Client: Which surface of this Vibrio STAS domain-containing protein does the antibody Fv cover?

Target: MTIHFILKVWISMLILNEVLDIAHVQECKQQLLPWMSQEAPIVIDGSAVARVDAAGVQLLASLFITAQHNGQQIHFEQLSDVLAEGLALLGMADLMQLKSE

Starting binder: VH: QVQLVQSGAEVKKPGASVKVSCKASGYTFTDRFMHWVRQAPGQGLEWMGRIDPEDGETKYAPRLQDRVTMTRDTSTSTVYMELSSLRSEDTAVYYCASFSDPLTYWGQGTTVTVSS VL: DVVMTQSPLSLPVTLGQPASISCKSSQSVPQYNGGYFLNWFQQRPGQSPRRLIYQASRRSPGVPDRFSGSGSGTDFTLKISRVEAEDVGVYYCLQLRETESLFGQGTRLEIK

Predicted starting complex, target first:
Amino acid sequence: MTIHFILKVWISMLILNEVLDIAHVQECKQQLLPWMSQEAPIVIDGSAVARVDAAGVQLLASLFITAQHNGQQIHFEQLSDVLAEGLALLGMADLMQLKSE
Amino acid sequence: QVQLVQSGAEVKKPGASVKVSCKASGYTFTDRFMHWVRQAPGQGLEWMGRIDPEDGETKYAPRLQDRVTMTRDTSTSTVYMELSSLRSEDTAVYYCASFSDPLTYWGQGTTVTVSS
Amino acid sequence: DVVMTQSPLSLPVTLGQPASISCKSSQSVPQYNGGYFLNWFQQRPGQSPRRLIYQASRRSPGVPDRFSGSGSGTDFTLKISRVEAEDVGVYYCLQLRETESLFGQGTRLEIK
């Protein structure tokens, strides 16, 4: 059984915490680092995010920029309304390939 | 937010072909296999095959291998299943589905009726 | 050729009682790092199927904890600790293999 088959069935998701703000950004950064060292796509579940500020958005922007620089695919599969609004307000929709609604 | 939306119901005569579409949205189309599963009235689920949308590679159930073709269009995030030489026993609801872990998605189903 | 055999095919159960459904494969179900490519689905009357269990024993999101899966190798079991009226339907196992995948025949669960 090939690794290709396994990776098409087992989708590893980066599950974002409920709070992405200045008080929690260093903890969130430590959770993100292993994802940057892999070749597999980064698939993000942002559905649990209930609070986000500019620091949280900047952390996510840094993740997307780094992944794109490395040629690593990255996208959100799910977004909470709070997170989607925060990303749009700070002009990150194009960087993160979010569709305008 | 993930959706698998299938084309509408079809009525066909024996010997014809049917082509059912399944449009995926809400995830990266090429990350996962797309499966096709059918269910005849009152019967169980039958796996028909799968396609890898990334490269178009297919695997088909041996019983259907000579009559089924699966294709994809990455520009529209759509997979297609074509079944040829239709018989009355092919009357069924046809589903596209993603059987990935931890999240699975099913299309709404497409009824295909084959009658003379 | 791989054969997937599900039993029983018909399962009448009294409300509040446990239920157990078996799925047996003629060849070992594929695995990676202890995770088996074995799923359990529930299909309620008139609905699309939904997945209950993946990797033989992990509950899908939103699935009540009265559902559990177990097994390894060729023998797998779905258990419902206390059957409720909403559990009426047909249950299917599915194995995913690189060359093909196959469903069990289904188990119709009914309240007696």

Consultant: Mainly the N-terminal helix, which presents Phe5, Lys8, Val9 and Trp10, plus a neighboring patch around His75 and Glu77. Target residues have no prefix, H: and L: mark the binder's heavy and light chains, and numbering is sequential along each chain. All structures and binding effects here are computed and would need experiments to confirm them.

Client: H:Phe33 packs against Phe5, Lys8 and Val9, while L:Arg97 grazes Phe5. Is H:F33Y with L:R97L better, worse or tied against the reference, meaning the best design so far?

Consultant: Worse, by prediction, and no reliable pose emerges. The added hydroxyl may suit that largely nonpolar contact poorly, but either edit could be responsible.

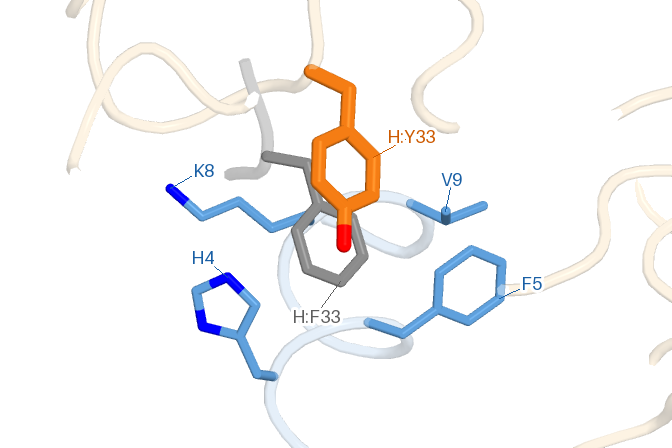
H:F33Y is shown beside His4, Phe5, Lys8 and Val9, with the old side chain gray, the new one orange and target residues blue. Here and below, any dashes link polar atoms that lie close in one sampled model; a bond that most other predictions lack is treated as absent in the text.

Client: H:Asp31 only brushes Leu7, Lys8, Ile11 and His75. Is H:D31E predicted to strengthen or weaken binding?

Consultant: Predicted to strengthen it, so this becomes the reference. The glutamate lies near the like-charged Glu77, which doesn't explain a gain. The benefit may be indirect: H:Tyr27 now packs against His75, H:Thr28 against Gln73 and H:Leu103 against Glu77, although H:Val2 leaves Glu77.

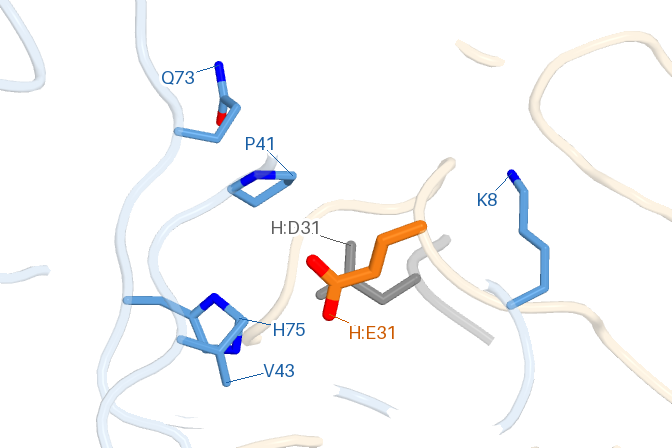
H:D31E is shown with Lys8, Pro41, Val43, Gln73 and His75.

Client: H:Thr28 rests on Gln73 and L:Leu96 on Val9, with L:Arg97 skimming Phe5. Does binding rise after H:T28K, L:L96S and L:R97F?

Consultant: No, predicted binding falls sharply, with no trustworthy pose. Serine could forfeit the hydrophobic contact with Val9, though the three effects can't be separated.

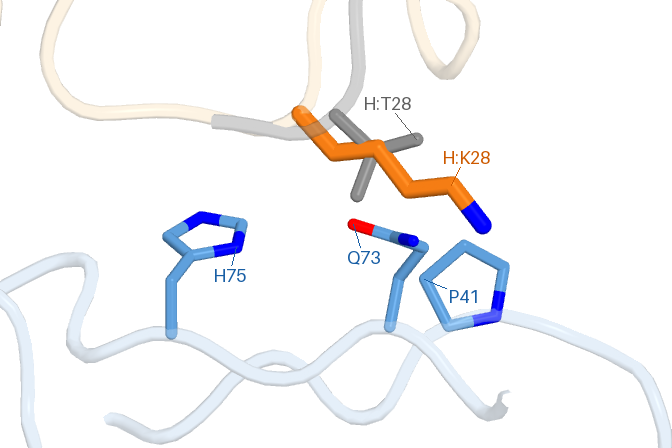
H:T28K is laid onto the reference pose near Pro41, Gln73 and His75.

Client: H:Pro102 sits against Met13. L:Glu98 hydrogen-bonds to Thr2's side chain and backbone and touches Phe5. Does the variant with H:P102E and L:E98K bind more tightly than the reference?

Consultant: No, modelled binding is far weaker and the pose is uncertain. Losing proline may loosen CDR-H3, and lysine's side chain cannot accept hydrogen bonds as glutamate's does.

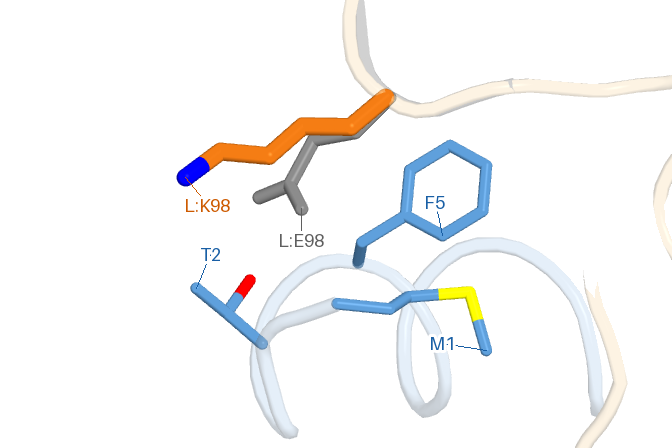
L:E98K is overlaid on the reference pose beside Met1, Thr2 and Phe5.

Client: H:Thr28 contacts Gln73, L:Tyr32 covers Ile6 and Trp10, and L:Gln55 also meets Trp10. Is combining H:T28N, L:Y32V and L:Q55Y an upgrade or a downgrade?

Consultant: A large predicted downgrade, without a dependable pose. Shrinking one neighbor of Trp10 while enlarging another may spoil the fit around its ring.

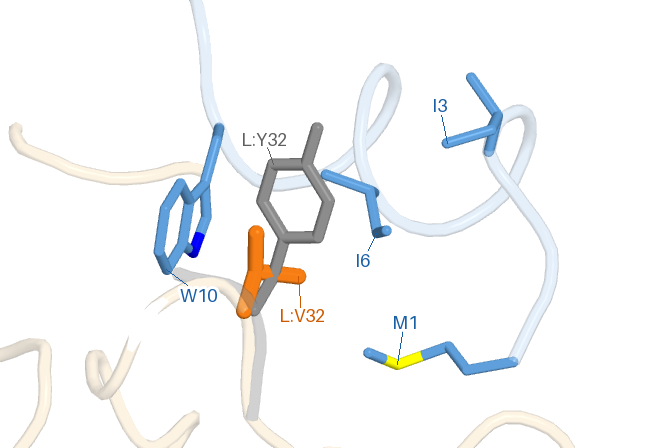
L:Y32V is placed on the reference pose with Met1, Ile3, Ile6 and Trp10.

Client: L:Y32H alone replaces that same ring over Ile6 and Trp10. Better, worse or a tie?

Consultant: A predicted tie, so the reference keeps tyrosine. Histidine packs against both residues too, suggesting that a smaller flat ring is enough here.

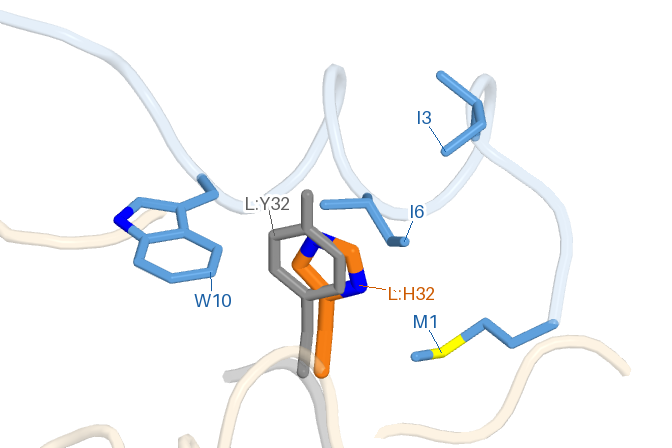
L:Y32H appears with Met1, Ile3, Ile6 and Trp10.

Client: H:Asp101 pairs backbone to backbone with Val9 and Ile11, and both packs against and hydrogen-bonds to Trp10. H:Tyr105 hydrogen-bonds to Glu77, and L:Gln55 touches Trp10. Should H:D101G, H:Y105F and L:Q55N strengthen or weaken binding?

Consultant: They are predicted to weaken it. The pose shifts, bringing more of CDR-H3 onto Ile11. L:Asn55 still meets Trp10, but H:Gly101 only grazes Val9 and H:Phe105 has no lasting contact. Glycine's flexibility may undo the backbone pairing, and phenylalanine lacks the hydroxyl that reaches Glu77.

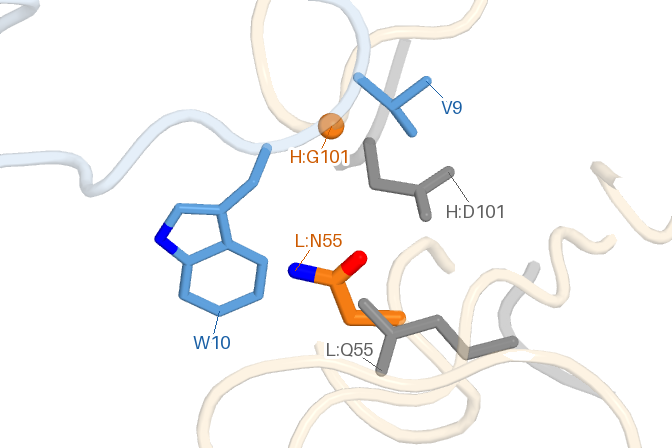
H:D101G and L:Q55N are shown with Val9 and Trp10.

Client: H:Asp101 holds Val9 through Ile11, H:Leu103 lies on Glu77 and Gln78, and L:Phe37 covers Met1, Phe5, Val9 and Trp10. Does binding rise after H:D101N, H:L103S and L:F37P?

Consultant: No, computed binding falls steeply, and the new contacts are unresolved. Removing the aromatic ring from the helix's hydrophobic face is a plausible cause, though the heavy-chain edits may contribute.

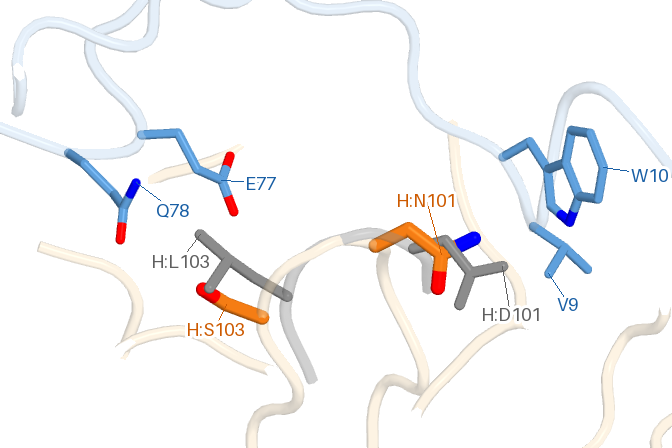
H:D101N and H:L103S are laid onto the reference pose by Val9, Trp10, Glu77 and Gln78.

Client: H:Thr30's backbone hydrogen-bonds to Lys8, and L:Glu98 engages Thr2 and Phe5. Does H:T30H with L:E98Y give tighter binding?

Consultant: No, it is expected to be much weaker, with no convincing pose. Tyrosine might sacrifice the Thr2 hydrogen bonds, or either new ring might crowd the helix.

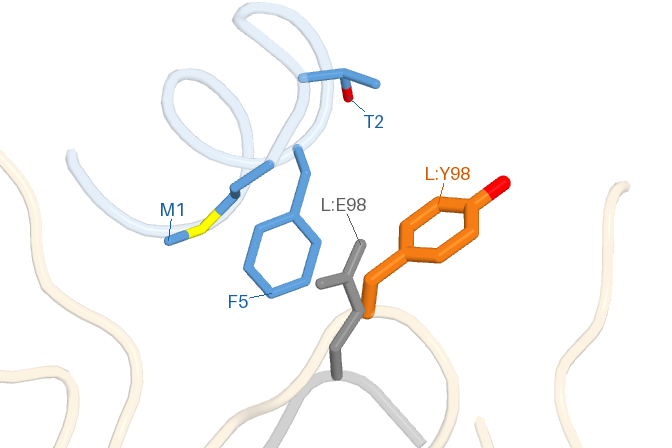
L:E98Y is drawn beside Met1, Thr2 and Phe5.

Client: H:Arg32 packs against Ile11 and forms a salt bridge with Glu77. Is H:R32L an upgrade or a downgrade?

Consultant: A large downgrade in the prediction, attributable to this one edit. No reliable pose remains, but the likely cost is the salt bridge, since leucine has neither arginine's charge nor its reach.

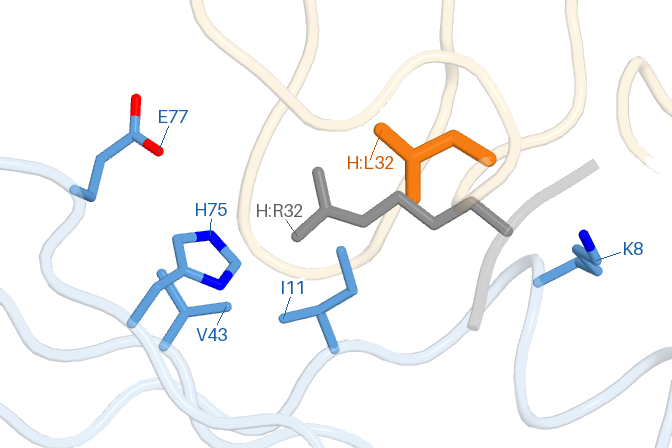
H:R32L is shown among Lys8, Ile11, Val43, His75 and Glu77.

Client: H:Asp101 bonds along Val9 to Ile11, H:Leu103 meets Glu77 and Gln78, and L:Glu98 holds Thr2. How would you tag H:D101E, H:L103F and L:E98V together: better, worse or tie?

Consultant: Better, as computed, and all three enter the reference. H:Glu101 keeps the hydrogen bonds and adds packing against Val9, while H:Phe103 also reaches Met13. L:Val98 loses the Thr2 bonds but touches Met1 and Phe5. Nearby, H:Ser100 gains contact with Val9 and Ile11 as L:Leu96 leaves Val9. Fuller CDR-H3 packing may explain the gain, but no single edit can take the credit.

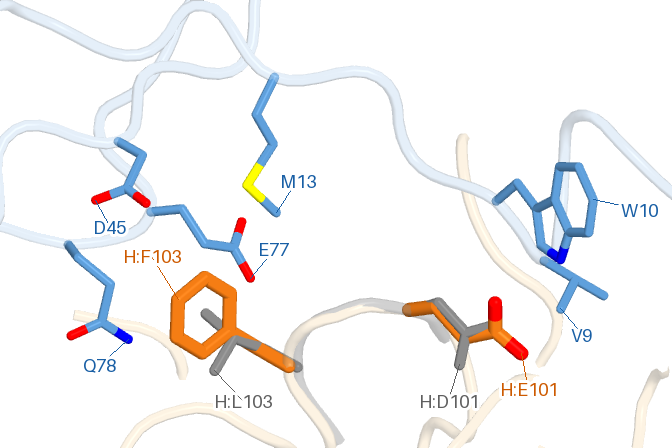
H:D101E and H:L103F appear with Val9, Trp10, Met13, Asp45, Glu77 and Gln78.

Client: H:Phe33 lies against Phe5, Lys8 and Val9, while H:Arg50 just brushes Phe5 and L:Gly35 skims Trp10. Would H:F33T, H:R50S and L:G35Y strengthen or weaken binding?

Consultant: They are predicted to weaken it greatly, leaving the pose undetermined. Threonine probably can't replace the ring's broad contact, and tyrosine may not fit where glycine does.

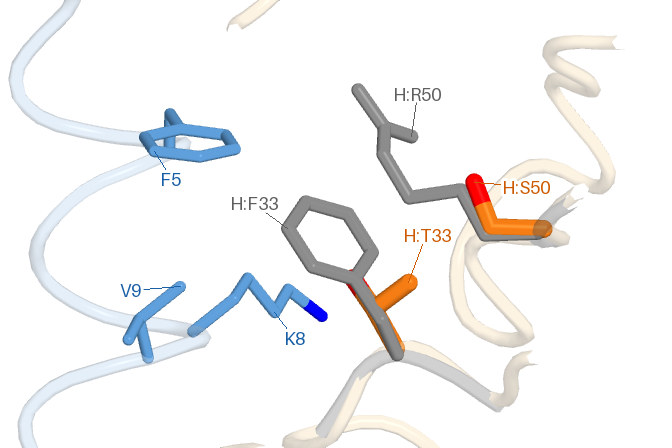
H:F33T and H:R50S are overlaid on the reference pose near Phe5, Lys8 and Val9.

Client: H:Glu31 sits near the like-charged Glu77, and H:Phe33 against the helix. Does binding rise after H:E31Y and H:F33Y?

Consultant: No, modelled binding drops sharply, with no credible pose. Both variants containing H:F33Y lose ground, which casts suspicion on its hydroxyl, although neither isolates it.

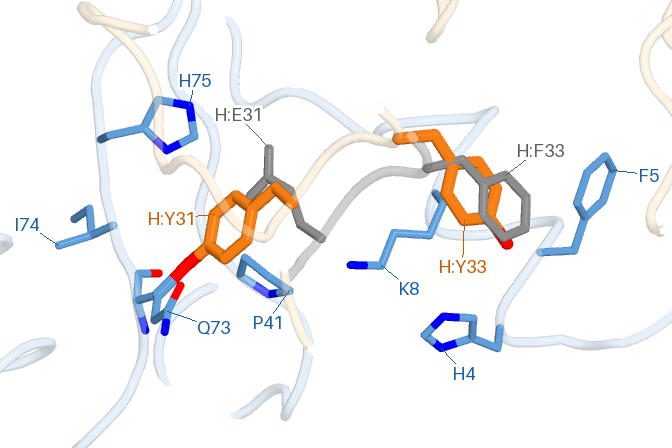
H:E31Y and H:F33Y are shown with His4, Phe5, Lys8, Pro41, Gln73 and His75.

Client: H:Phe103 covers Met13, Glu77 and Gln78, and L:Val98 touches Met1 and Phe5. Does the variant with H:F103Y and L:V98E bind more tightly?

Consultant: Yes, it is predicted to, and it becomes the reference. H:Tyr103 keeps the ring's packing and adds a hydrogen bond to Asp45, while the restored L:Glu98 regains its Thr2 bonds. H:Gly26's backbone also bonds to His75, and H:Glu31 is no longer close to Glu77. Both edits plausibly help by giving polar groups partners.

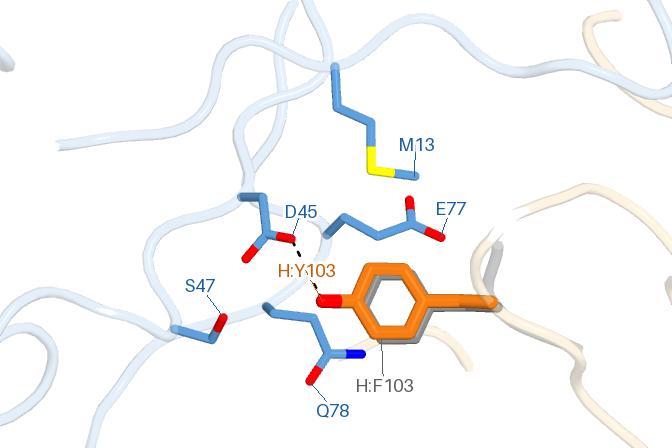
H:F103Y is drawn with Met13, Asp45, Ser47, Glu77 and Gln78.

Client: H:Gly26 and H:Thr30 bond through their backbones to His75 and Lys8 respectively, and L:Gln55 meets Trp10. Are H:G26R, H:T30L and L:Q55L an upgrade or a downgrade?

Consultant: A large predicted downgrade. Both leucines preserve the old contacts, but H:Arg26 loses His75 and merely grazes the target's Glu101. H:Thr28 leaves Pro41, and Trp10 loses its hydrogen bond with H:Glu101 and its packing with L:Phe37. The disturbance seems to spread beyond the edited positions.

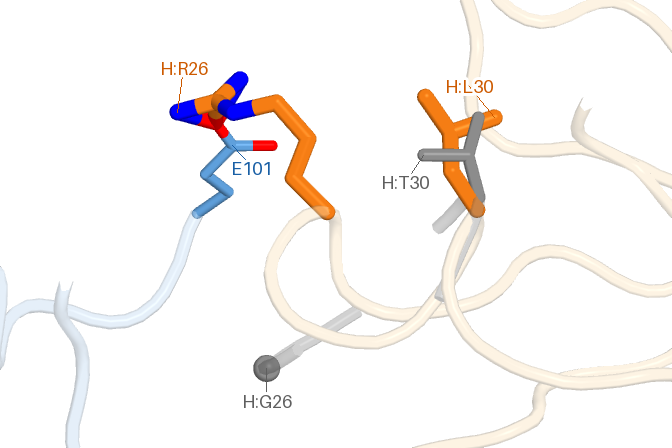
H:G26R and H:T30L are shown with the target's Glu101, the old binder laid onto the new pose.

Client: Which design comes out best overall?

Consultant: The one carrying H:D31E, H:D101E and H:L103Y, with the starting light chain. It is predicted to bind far better than the start, with moderate confidence in its interface.

Final binder: VH: QVQLVQSGAEVKKPGASVKVSCKASGYTFTERFMHWVRQAPGQGLEWMGRIDPEDGETKYAPRLQDRVTMTRDTSTSTVYMELSSLRSEDTAVYYCASFSEPYTYWGQGTTVTVSS VL: DVVMTQSPLSLPVTLGQPASISCKSSQSVPQYNGGYFLNWFQQRPGQSPRRLIYQASRRSPGVPDRFSGSGSGTDFTLKISRVEAEDVGVYYCLQLRETESLFGQGTRLEIK

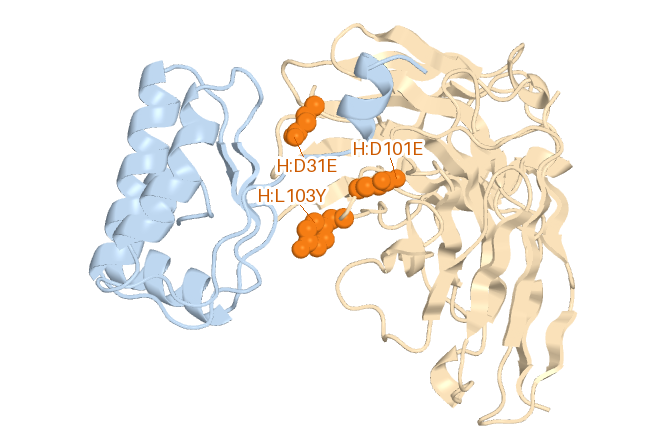
The final complex shows the target in pale blue and the binder in pale orange, with side chains that differ from the start as orange spheres.

Client: What does this target want from a binder?

Consultant: Along the helix, the predictions favor aromatic cover from H:Phe33, L:Phe37 and L:Tyr32, where histidine serves about equally. They favor acidic partners too: L:Glu98 for Thr2, and H:Glu101 for Trp10, its backbone paired with Val9 and Ile11. H:Asp52 and H:Glu54 form salt bridges with Lys8, though no variant tests them.

On the acidic patch, they favor positive charge and hydrogen-bond donors: H:Arg32 and H:Tyr105 for Glu77, and H:Tyr103 spanning Met13 and Asp45.

The clearest thing to avoid is trading H:Arg32's salt bridge for a nonpolar side chain. Less certainly, because those edits come in combinations, the predictions disfavor stripping rings from the helix contacts, adding a hydroxyl to H:Phe33, putting glycine at H:101, or placing lysine or tyrosine at L:98.